Shaping a minibinder for the FKBP-type domain of trigger factor

An isoleucine on a loop of the target stands out at this site, because side chains from several parts of the binder gather around it. The target is the FKBP-type PPIase domain of trigger factor from Oleidesulfovibrio alaskensis, and the binder is a helical protein of 92 residues. All structures and binding effects here, however plausible, are computed rather than measured.

Target sequence: GEIAVLDFAAYENGEPIAGVAADNFELNLGGNQALVDFEELVKRAVPGEATEGDVTFPEDFINPEFAGKTVTMKVTVHAVKERKLP

Starting binder sequence: SEREFFEKLAEFRKVLNSDASERELKAAGKEGMRVLNEYAKLYTGRKNEYAFLHLFEPETKAELREFLRKQIEVLEDLAKSEEFKKYMKENN

The predicted pose of the binder on its target:
């Protein structure tokens, strides 16, 4: 498996969403843990370039504030590295 | 309120340490996000752990337990933060 090291931030109506942002976040690619739209955005990103796309949260999403919403996420992938299995 | 915050945190710990069903764990996870959302402006530490909670939909019982465990860790860290302590003093 692979791990993407990235920055991201989420926006609604052009305004940043408090707390939905991270620097040097490590995403386990192919682990089926992240929202599909977010993982797809990360996979199509060109390393070193800011890439943005819409992420739609499921209607029954565990965070009720975002359930059924679509937000814009901006991602910058810094590196992709190999995940070491124990 | 501060009392309500800690009552919820204790409730989440109880659910995590029990043989809670998938339904019970999901309900706790939803309530955990509601509490976390209430204090969203105060998170200055553990940004990556807080951000993780917004990107993932836990589906299995094991994932729901891990999700709740992470929620508890973030809430405990928030409770120790200077931002939270200041907020509670100013709003008591």
């Amino acid at each position: 498996g692979e791990i993407a090291v990235l920055d991201f931030a989420a926006y609604e109506n052009g305004e940043p969403i408090a707390g939905v942002a991270a620097d040097n976040f490590e995403l386990n690619l192919g682990g089926n843990q992240a929202l599909v739209d977010f993982e797809e955005l990360v996979k199509r990103a060109v390393p070193g370039e800011a890439t943005e796309g819409d992420v739609t949260f499921p209607e029954d999403f565990i965070n009720p504030e975002f359930a059924g919403k679509t937000v814009t996420m901006k991602v910058t992938v810094h590196a992709v590295k190999e995940r070491k299995l124990p | 309120s501060e009392r309500e915050f800690f009552e919820k945190l204790a409730e989440f710990r109880k659910v995590l340490n029990s043989d809670a069903s998938e339904r019970e764990l999901k309900a706790a996870g939803k309530e955990g996000m509601r509490v976390l959302n209430e204090y969203a402006k105060l998170y200055t530490g553990r940004k990556n752990e807080y951000a993780f909670l917004h990107l993932f939909e836990p589906e299995t019982k094991a994932e729901l337990r891990e999700f709740l465990r992470k929620q508890i860790e973030v809430l405990e860290d928030l409770a120790k933060s200077e931002e939270f302590k200041k907020y509670m003093k100013e709003n008591n």

That isoleucine is the target's Ile62. Each round makes substitutions in the current lead, the best binder so far, and is judged against it.

Does the binder grip more tightly with arginine in place of Lys30? No, it is predicted to bind about as tightly. On helix 2, arginine rests against target Ile62 as lysine does and adds a hydrogen bond to the backbone of target Asp60. That bond brings no evident benefit, and lysine stays.

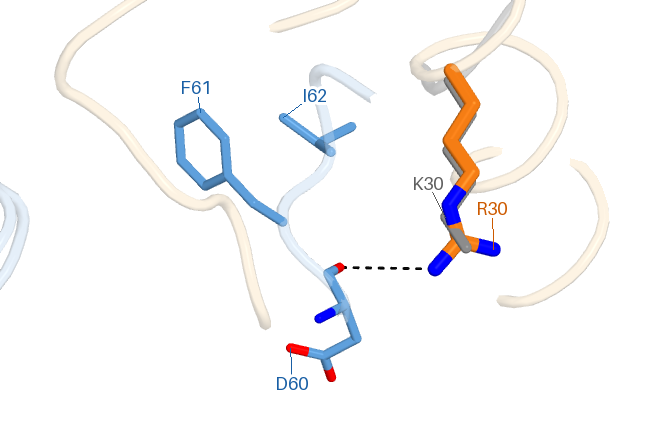
Arginine in place of Lys30 beside target Asp60, Phe61 and Ile62, with the old side chain gray, the new one orange and target residues blue. In every panel, a dashed line is a polar contact in that particular model; some don't hold up in repeat predictions, and the text doesn't count them.

What should we expect from histidine in place of both Lys47 and Leu55, with aspartate in place of Glu57? Probably weaker binding. Position 47 still only grazes target Ala21. His55 keeps its backbone bond to target Leu35 but loses target Phe25, while the shorter Asp57 loses the hydrogen bond to target Ile62's backbone. A polar ring may suit the oily pocket around position 55 poorly, though its effect is not isolated.

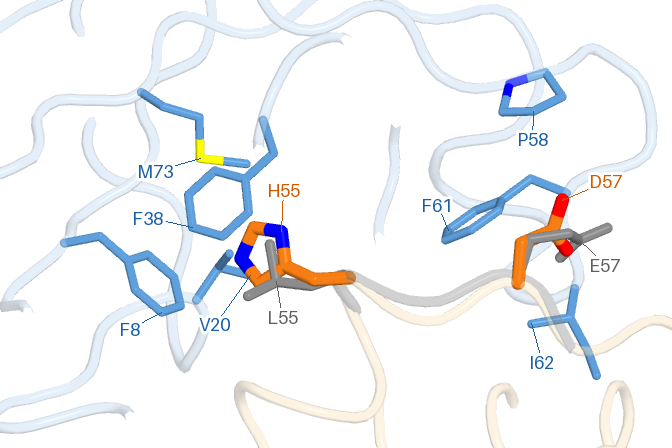
Histidine in place of Leu55 and aspartate in place of Glu57, with target Phe8, Phe38, Phe61, Ile62 and Met73.

Is a variant with methionine in place of Lys30, glycine in place of Pro58 and valine in place of Leu64 worth pursuing? No, its predicted binding is far worse. The original residues all lie against target Ile62, Leu64 only lightly. The variant cannot be placed reliably, so its contacts are unknown, but trading rigid proline for flexible glycine may loosen the binder's loop.

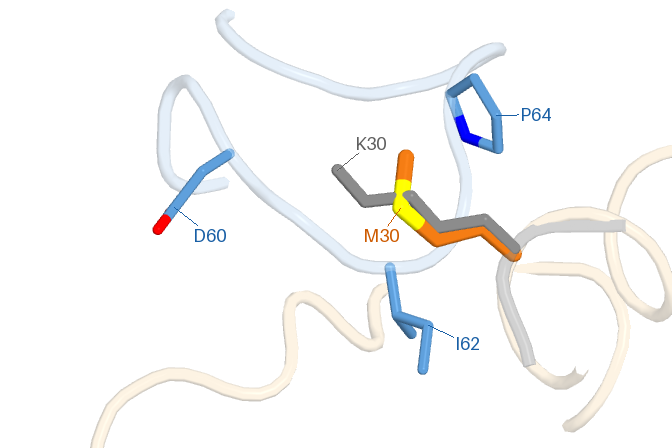
Methionine in place of Lys30, overlaid on the earlier design's pose near target Asp60, Ile62 and Pro64.

Briefly, what does glutamate in place of Tyr50 do to binding? It has no clear predicted effect, so tyrosine stays. Either side chain lies against target Gly19, suggesting that this helix 3 position needs no ring. Elsewhere, the binder gains contact with target Ala18, Ala21 and Ala22, while its Lys26 loses a salt bridge to target Asp60.

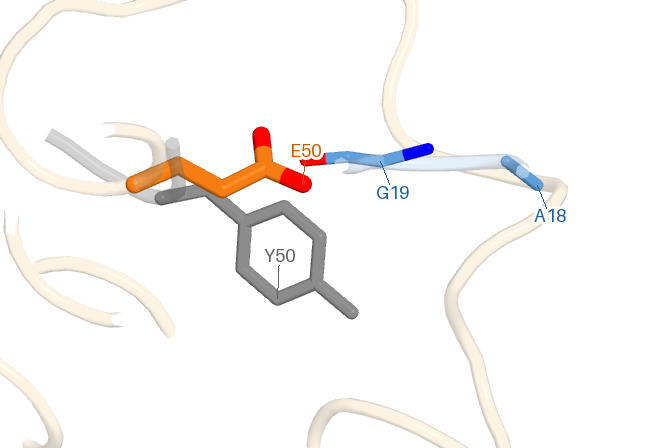
Glutamate in place of Tyr50, beside target Ala18 and Gly19.

Is affinity left intact by valine in place of Met33, arginine in place of Ala51 and aspartate in place of Glu57? No, predicted affinity drops. In the current lead, these positions touch target Asn63, Phe8 and Phe61, respectively. No dependable arrangement emerges for the variant, though a long, charged arginine plausibly fits badly where alanine's methyl group meets an aromatic ring.

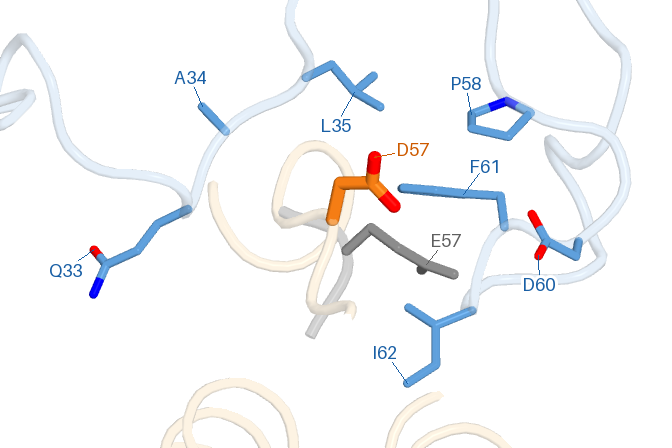
Aspartate in place of Glu57, with target Gln33, Leu35, Asp60, Phe61 and Ile62.

Does valine in place of Lys47 make for tighter binding? No, the modelled strength is about the same, and the starting design remains the current lead. Lysine only brushes target Ala21, and valine makes no lasting contact. Binder Arg46 picks up target Ala21 and Ala22, while binder His54 loses its hydrogen bond to target Asn63.

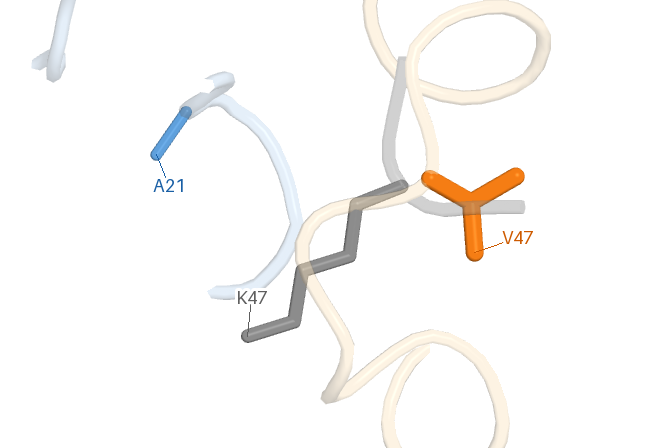
Valine in place of Lys47, near target Ala21.

What would alanine in place of Phe56 do to binding, if anything? It is expected to strengthen it, and this variant becomes the current lead. In the loop after helix 3, the ring's packing against target Gln33 gives way to glancing contacts, and binder Lys26 loses its salt bridge. However, binder Ala51, Phe52 and Leu55 gain target Ala21, Ala34 and Phe57, respectively. With bulky Phe52 nearby, removing a ring may let the helix settle better.

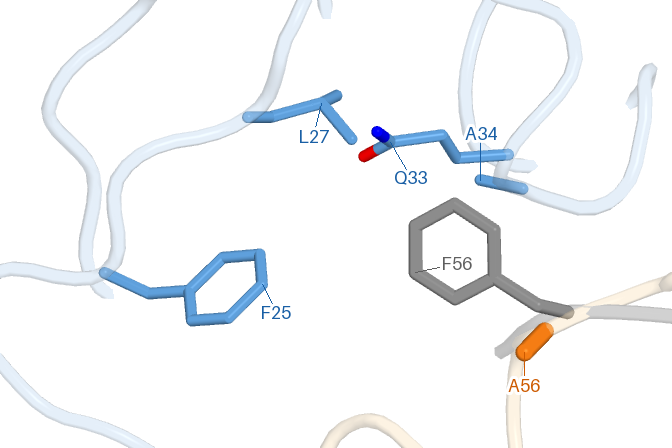
Alanine in place of Phe56, with target Phe25, Leu27, Gln33 and Ala34.

Is it worth pursuing methionine in place of Lys26, alanine in place of Phe52 and phenylalanine in place of Ala56? Yes, predicted binding is better, and all three are carried forward. Met26 settles against target Ile62, which lysine hardly reaches. Ala52 keeps target Phe25 but gives up target Leu27, Gln33 and Ala34, and the restored Phe56 covers the latter pair. Binder Glu57 also regains its bond to target Ile62's backbone. Positions 52 and 56 may do best with a single ring between them, although Met26 could share the credit.

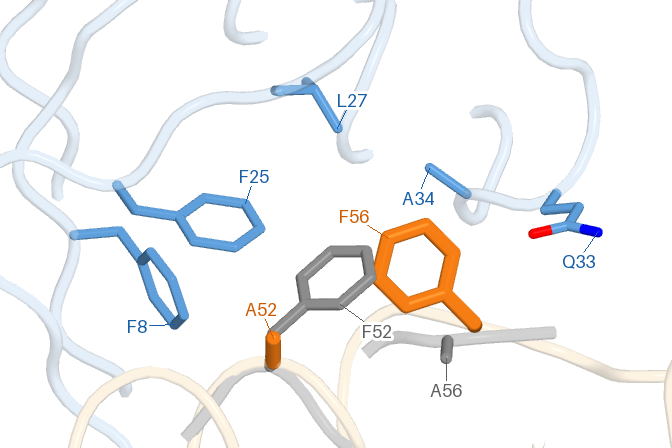
Phenylalanine in place of Ala56 and alanine in place of Phe52, with target Phe25, Leu27, Gln33 and Ala34.

In short, how does binding fare with leucine in place of Ala51 and arginine in place of both Glu57 and Phe67? It is greatly impaired in the prediction. Binder Ala51 nestles among target Phe8, Val20 and Ala21, while binder Glu57 and Phe67 both engage target Ile62. The new contacts are too uncertain to describe, but crowding at 51 and a charge replacing the ring at 67 are plausible causes.

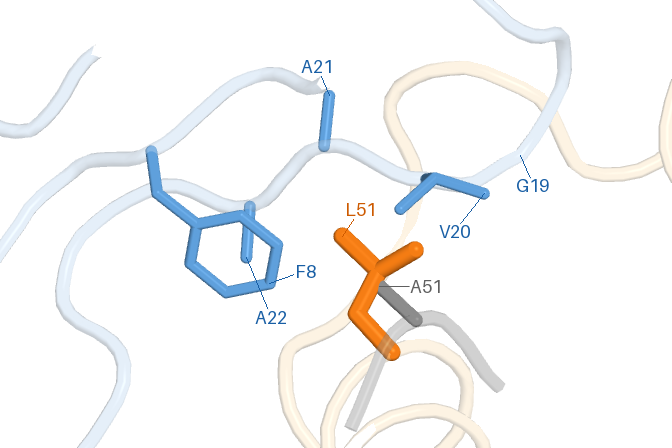
Leucine in place of Ala51, with target Phe8, Val20 and Ala21.

Does affinity hold up with tryptophan in place of Gly29 and isoleucine in place of the binder's Pro58? No, computed affinity falls sharply. Gly29 just skims target Ile62, and the proline rests against it. Tryptophan may lack room, or the loop may need proline's rigidity, but there is no trustworthy model of this complex to settle the matter.

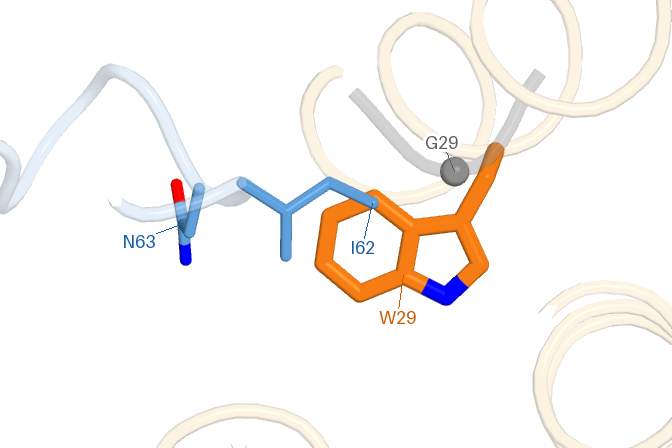
Tryptophan in place of Gly29, near target Ile62 and Asn63.

Is binding tighter with phenylalanine in place of Ala51, isoleucine in place of Phe56 and asparagine in place of Glu57? No, it is predicted to be far weaker. Phe51 reaches target Gly19 and Ala22 but loses target Val20, and Ile56 makes only faint contacts. Asn57 trades the bond to target Ile62 for a backbone bond with target Gln33. Binder Asn48 and His54 lose their hydrogen bonds too, as though the ring at 51 were levering helix 3 away.

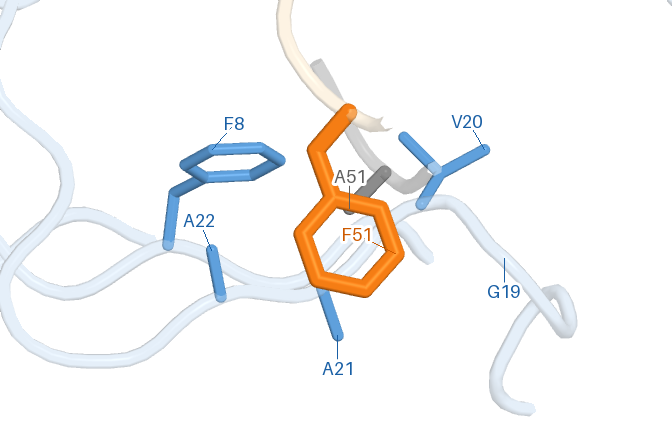
Phenylalanine in place of Ala51, with target Phe8, Gly19, Val20, Ala21 and Ala22.

What would you expect of tyrosine in place of Glu57 and valine in place of Phe67? The prediction is weaker binding. Tyr57 forms a backbone bond with target Gln33 and lies against the target's Leu35, Pro58 and Phe61, but gives up the bond to target Ile62. On helix 4, the smaller Val67 scarcely reaches that isoleucine. These losses may outweigh the gains, even though binder Met33 now touches it.

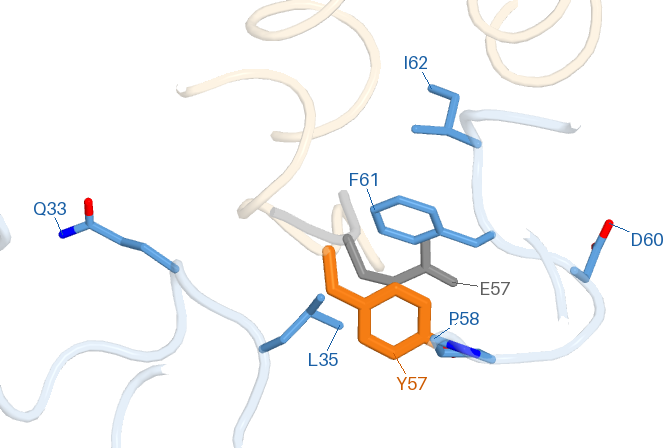
Tyrosine in place of Glu57, with the target's Gln33, Leu35, Pro58, Phe61 and Ile62.

Is a variant with isoleucine in place of Leu55 and lysine in place of Glu57 worth taking further? Yes, it is modelled to bind better and becomes the current lead. Ile55 keeps target Phe8, Phe25 and Phe38 and the backbone bond to target Leu35, and adds target Met73. Lys57 exchanges the bond to target Ile62 for a backbone bond with target Gln33, and lies along the target's Leu35, Pro58 and Phe61. It also removes a negative charge near target Asp60. Better pocket fit and less repulsion may both help, but neither substitution is tested alone.

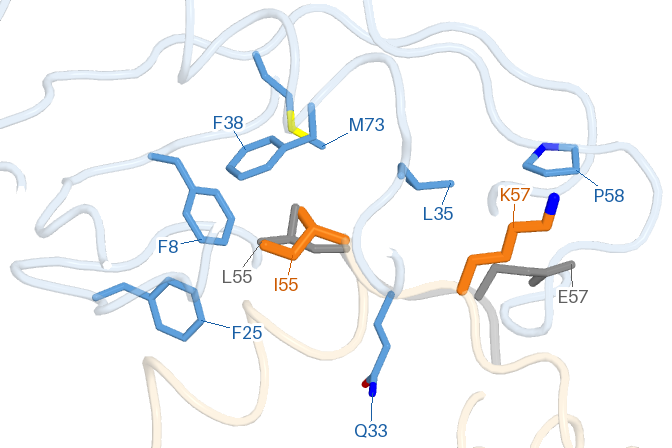
Isoleucine in place of Leu55 and lysine in place of Glu57, with target Phe8, Phe25, Gln33, Leu35, Phe38 and Met73.

Briefly, what does alanine in place of Phe56 do in this current lead? It impairs predicted binding. The ring here covers target Phe25, Leu27, Gln33 and Ala34, whereas alanine only grazes the surface. Binder Lys47 also loses a salt bridge to target Asp23, and binder His54 its bond to target Asn63. The same substitution helps when the binder has Phe52, so the likely difference is that Ala52 leaves no ring to cover this patch.

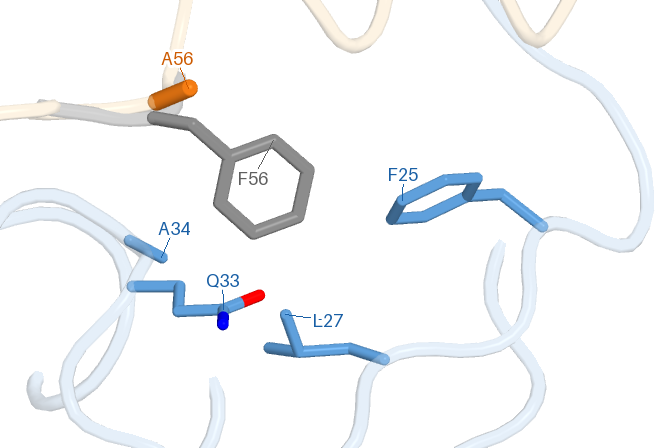
Alanine in place of Phe56, beside target Phe25, Leu27, Gln33 and Ala34.

Do phenylalanine in place of Ile55 and tryptophan in place of Lys57 leave affinity intact? No, predicted affinity drops steeply. Phe55 reaches target Val20 and Phe57 but loses target Phe25, while Trp57 keeps lysine's contacts and adds target Asp60. Meanwhile, the binder's Lys47 salt bridge and His54 hydrogen bond disappear. The added bulk may unseat neighboring parts of the interface.

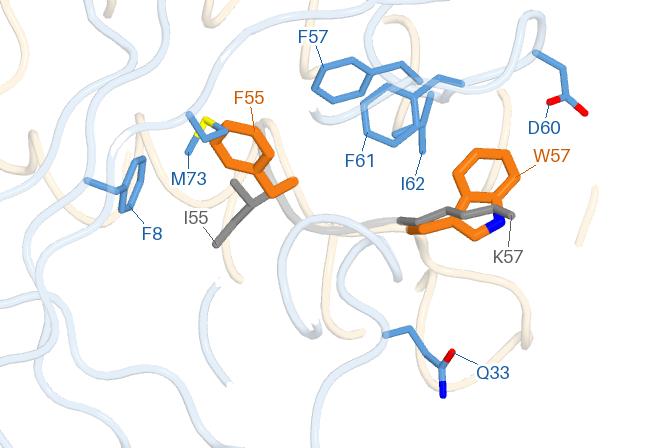
Phenylalanine in place of Ile55 and tryptophan in place of Lys57, with the target's Phe8, Gln33, Phe57, Asp60 and Met73.

Does the binder hold more tightly with alanine in place of His54 and leucine in place of Ile55? No, less tightly, by prediction. Ala54 bonds to target Asn63 through its backbone but loses histidine's packing against target Val20 and Phe66. Leu55 touches only target Phe8 and Phe57 and lacks the bond to target Leu35. Since leucine makes that bond in earlier designs, losing histidine may be what shifts it.

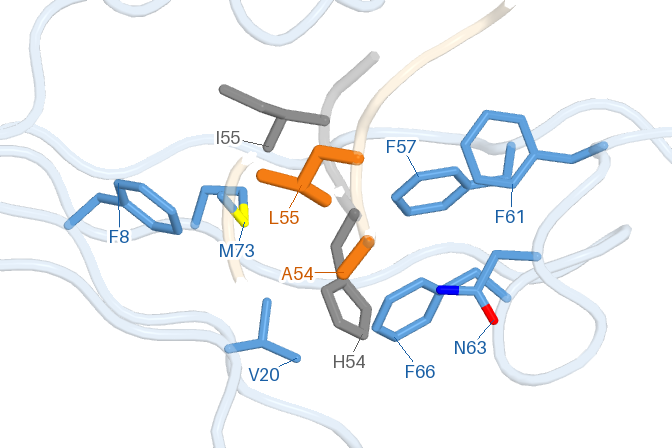
Leucine in place of Ile55 and alanine in place of His54, with the target's Phe8, Val20, Phe57, Asn63 and Phe66.

What, if anything, should aspartate in place of Asn48 and tyrosine in place of Phe67 do to binding? Next to nothing is predicted, and neither is kept. Asp48 still touches target Ala22 and bonds to the backbone of target Asp23, and Tyr67 still leans on target Ile62. Similar shapes appear to do the same jobs.

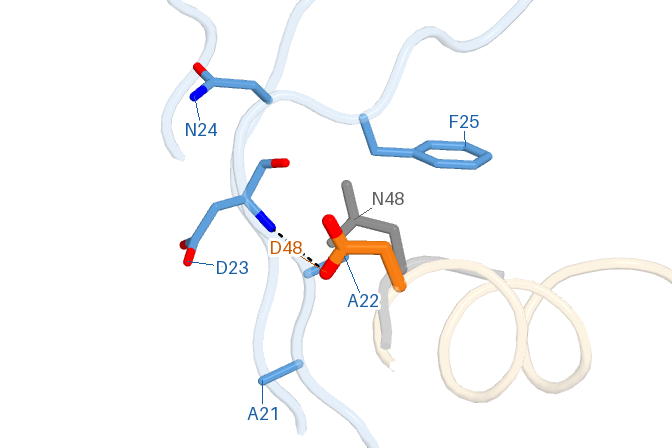
Aspartate in place of Asn48, beside the target strand from Ala21 to Phe25.

Is valine in place of Ile55 worth pursuing? Not for binding, which is computed to be about unchanged, so isoleucine stays. Valine loses target Phe25 but retains target Phe8, Phe38 and Met73 and the backbone bond to target Leu35. Binder Lys57 also slips off the target's Pro58. A slightly smaller branched side chain seems sufficient for the pocket.

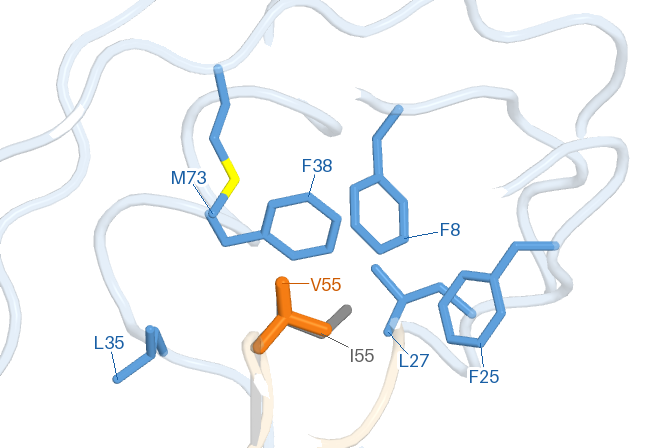
Valine in place of Ile55, with target Phe8, Phe25, Leu35, Phe38 and Met73.

In brief, how do tryptophan in place of both Arg34 and Ala51, and valine in place of Lys57, affect binding? They are predicted to impair it severely, and no reliable bound structure emerges. Binder Arg34 has no steady contact to lose. Suspicion falls more on forcing tryptophan against target Phe8, Val20 and Ala21, or on losing lysine's reach along the target's Leu35, Pro58 and Phe61.

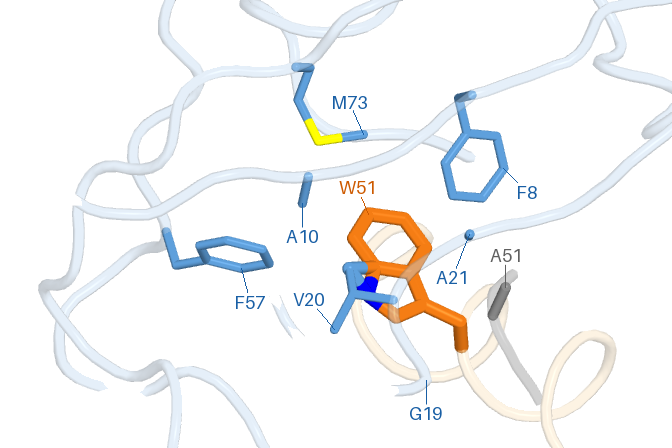
Tryptophan in place of Ala51, with the target's Phe8, Val20, Ala21, Phe57 and Met73.

The best design overall carries methionine in place of Lys26, alanine in place of Phe52, isoleucine in place of Leu55 and lysine in place of Glu57. It is predicted to bind far better than the start, and its interface is modelled with confidence.

Final binder sequence: SEREFFEKLAEFRKVLNSDASERELMAAGKEGMRVLNEYAKLYTGRKNEYAALHIFKPETKAELREFLRKQIEVLEDLAKSEEFKKYMKENN

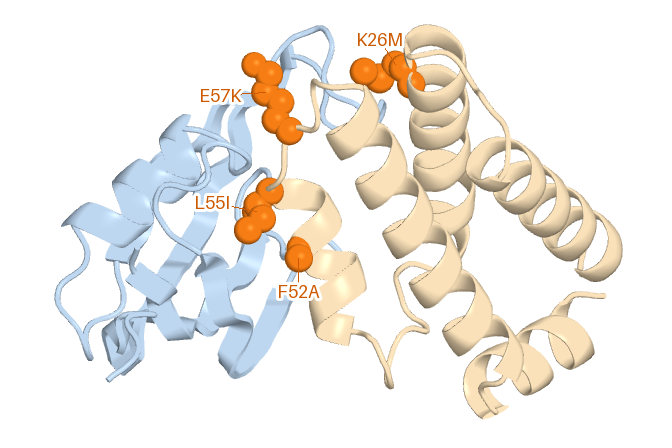
The whole final complex, with the target pale blue, the binder pale orange and side chains that differ from the start as orange spheres.

What, then, does this target want from a binder? The predictions favor a branched aliphatic residue, isoleucine or valine, at binder position 55, set among target Phe8, Phe38 and Met73 with its backbone bonded to target Leu35. Beside it they favor a small alanine at 51, histidine at 54 against target Val20, Asn63 and Phe66, and one aromatic ring between positions 52 and 56. The best design has lysine at 57, near target Asp60, and surrounds target Ile62 with the nonpolar parts of its own Met26, Lys30, Pro58 and Phe67. Binder positions 30, 47, 48 and 50 each tolerate a substitution without benefit.

The predictions disfavor alanine at both 52 and 56. They also disfavor variants with bulk at 29 or 51, a ring at 55, no proline at 58 or no ring at 67, though these warnings come from combined substitutions. New contacts alone are no assurance of better predicted binding, especially when neighboring residues lose theirs.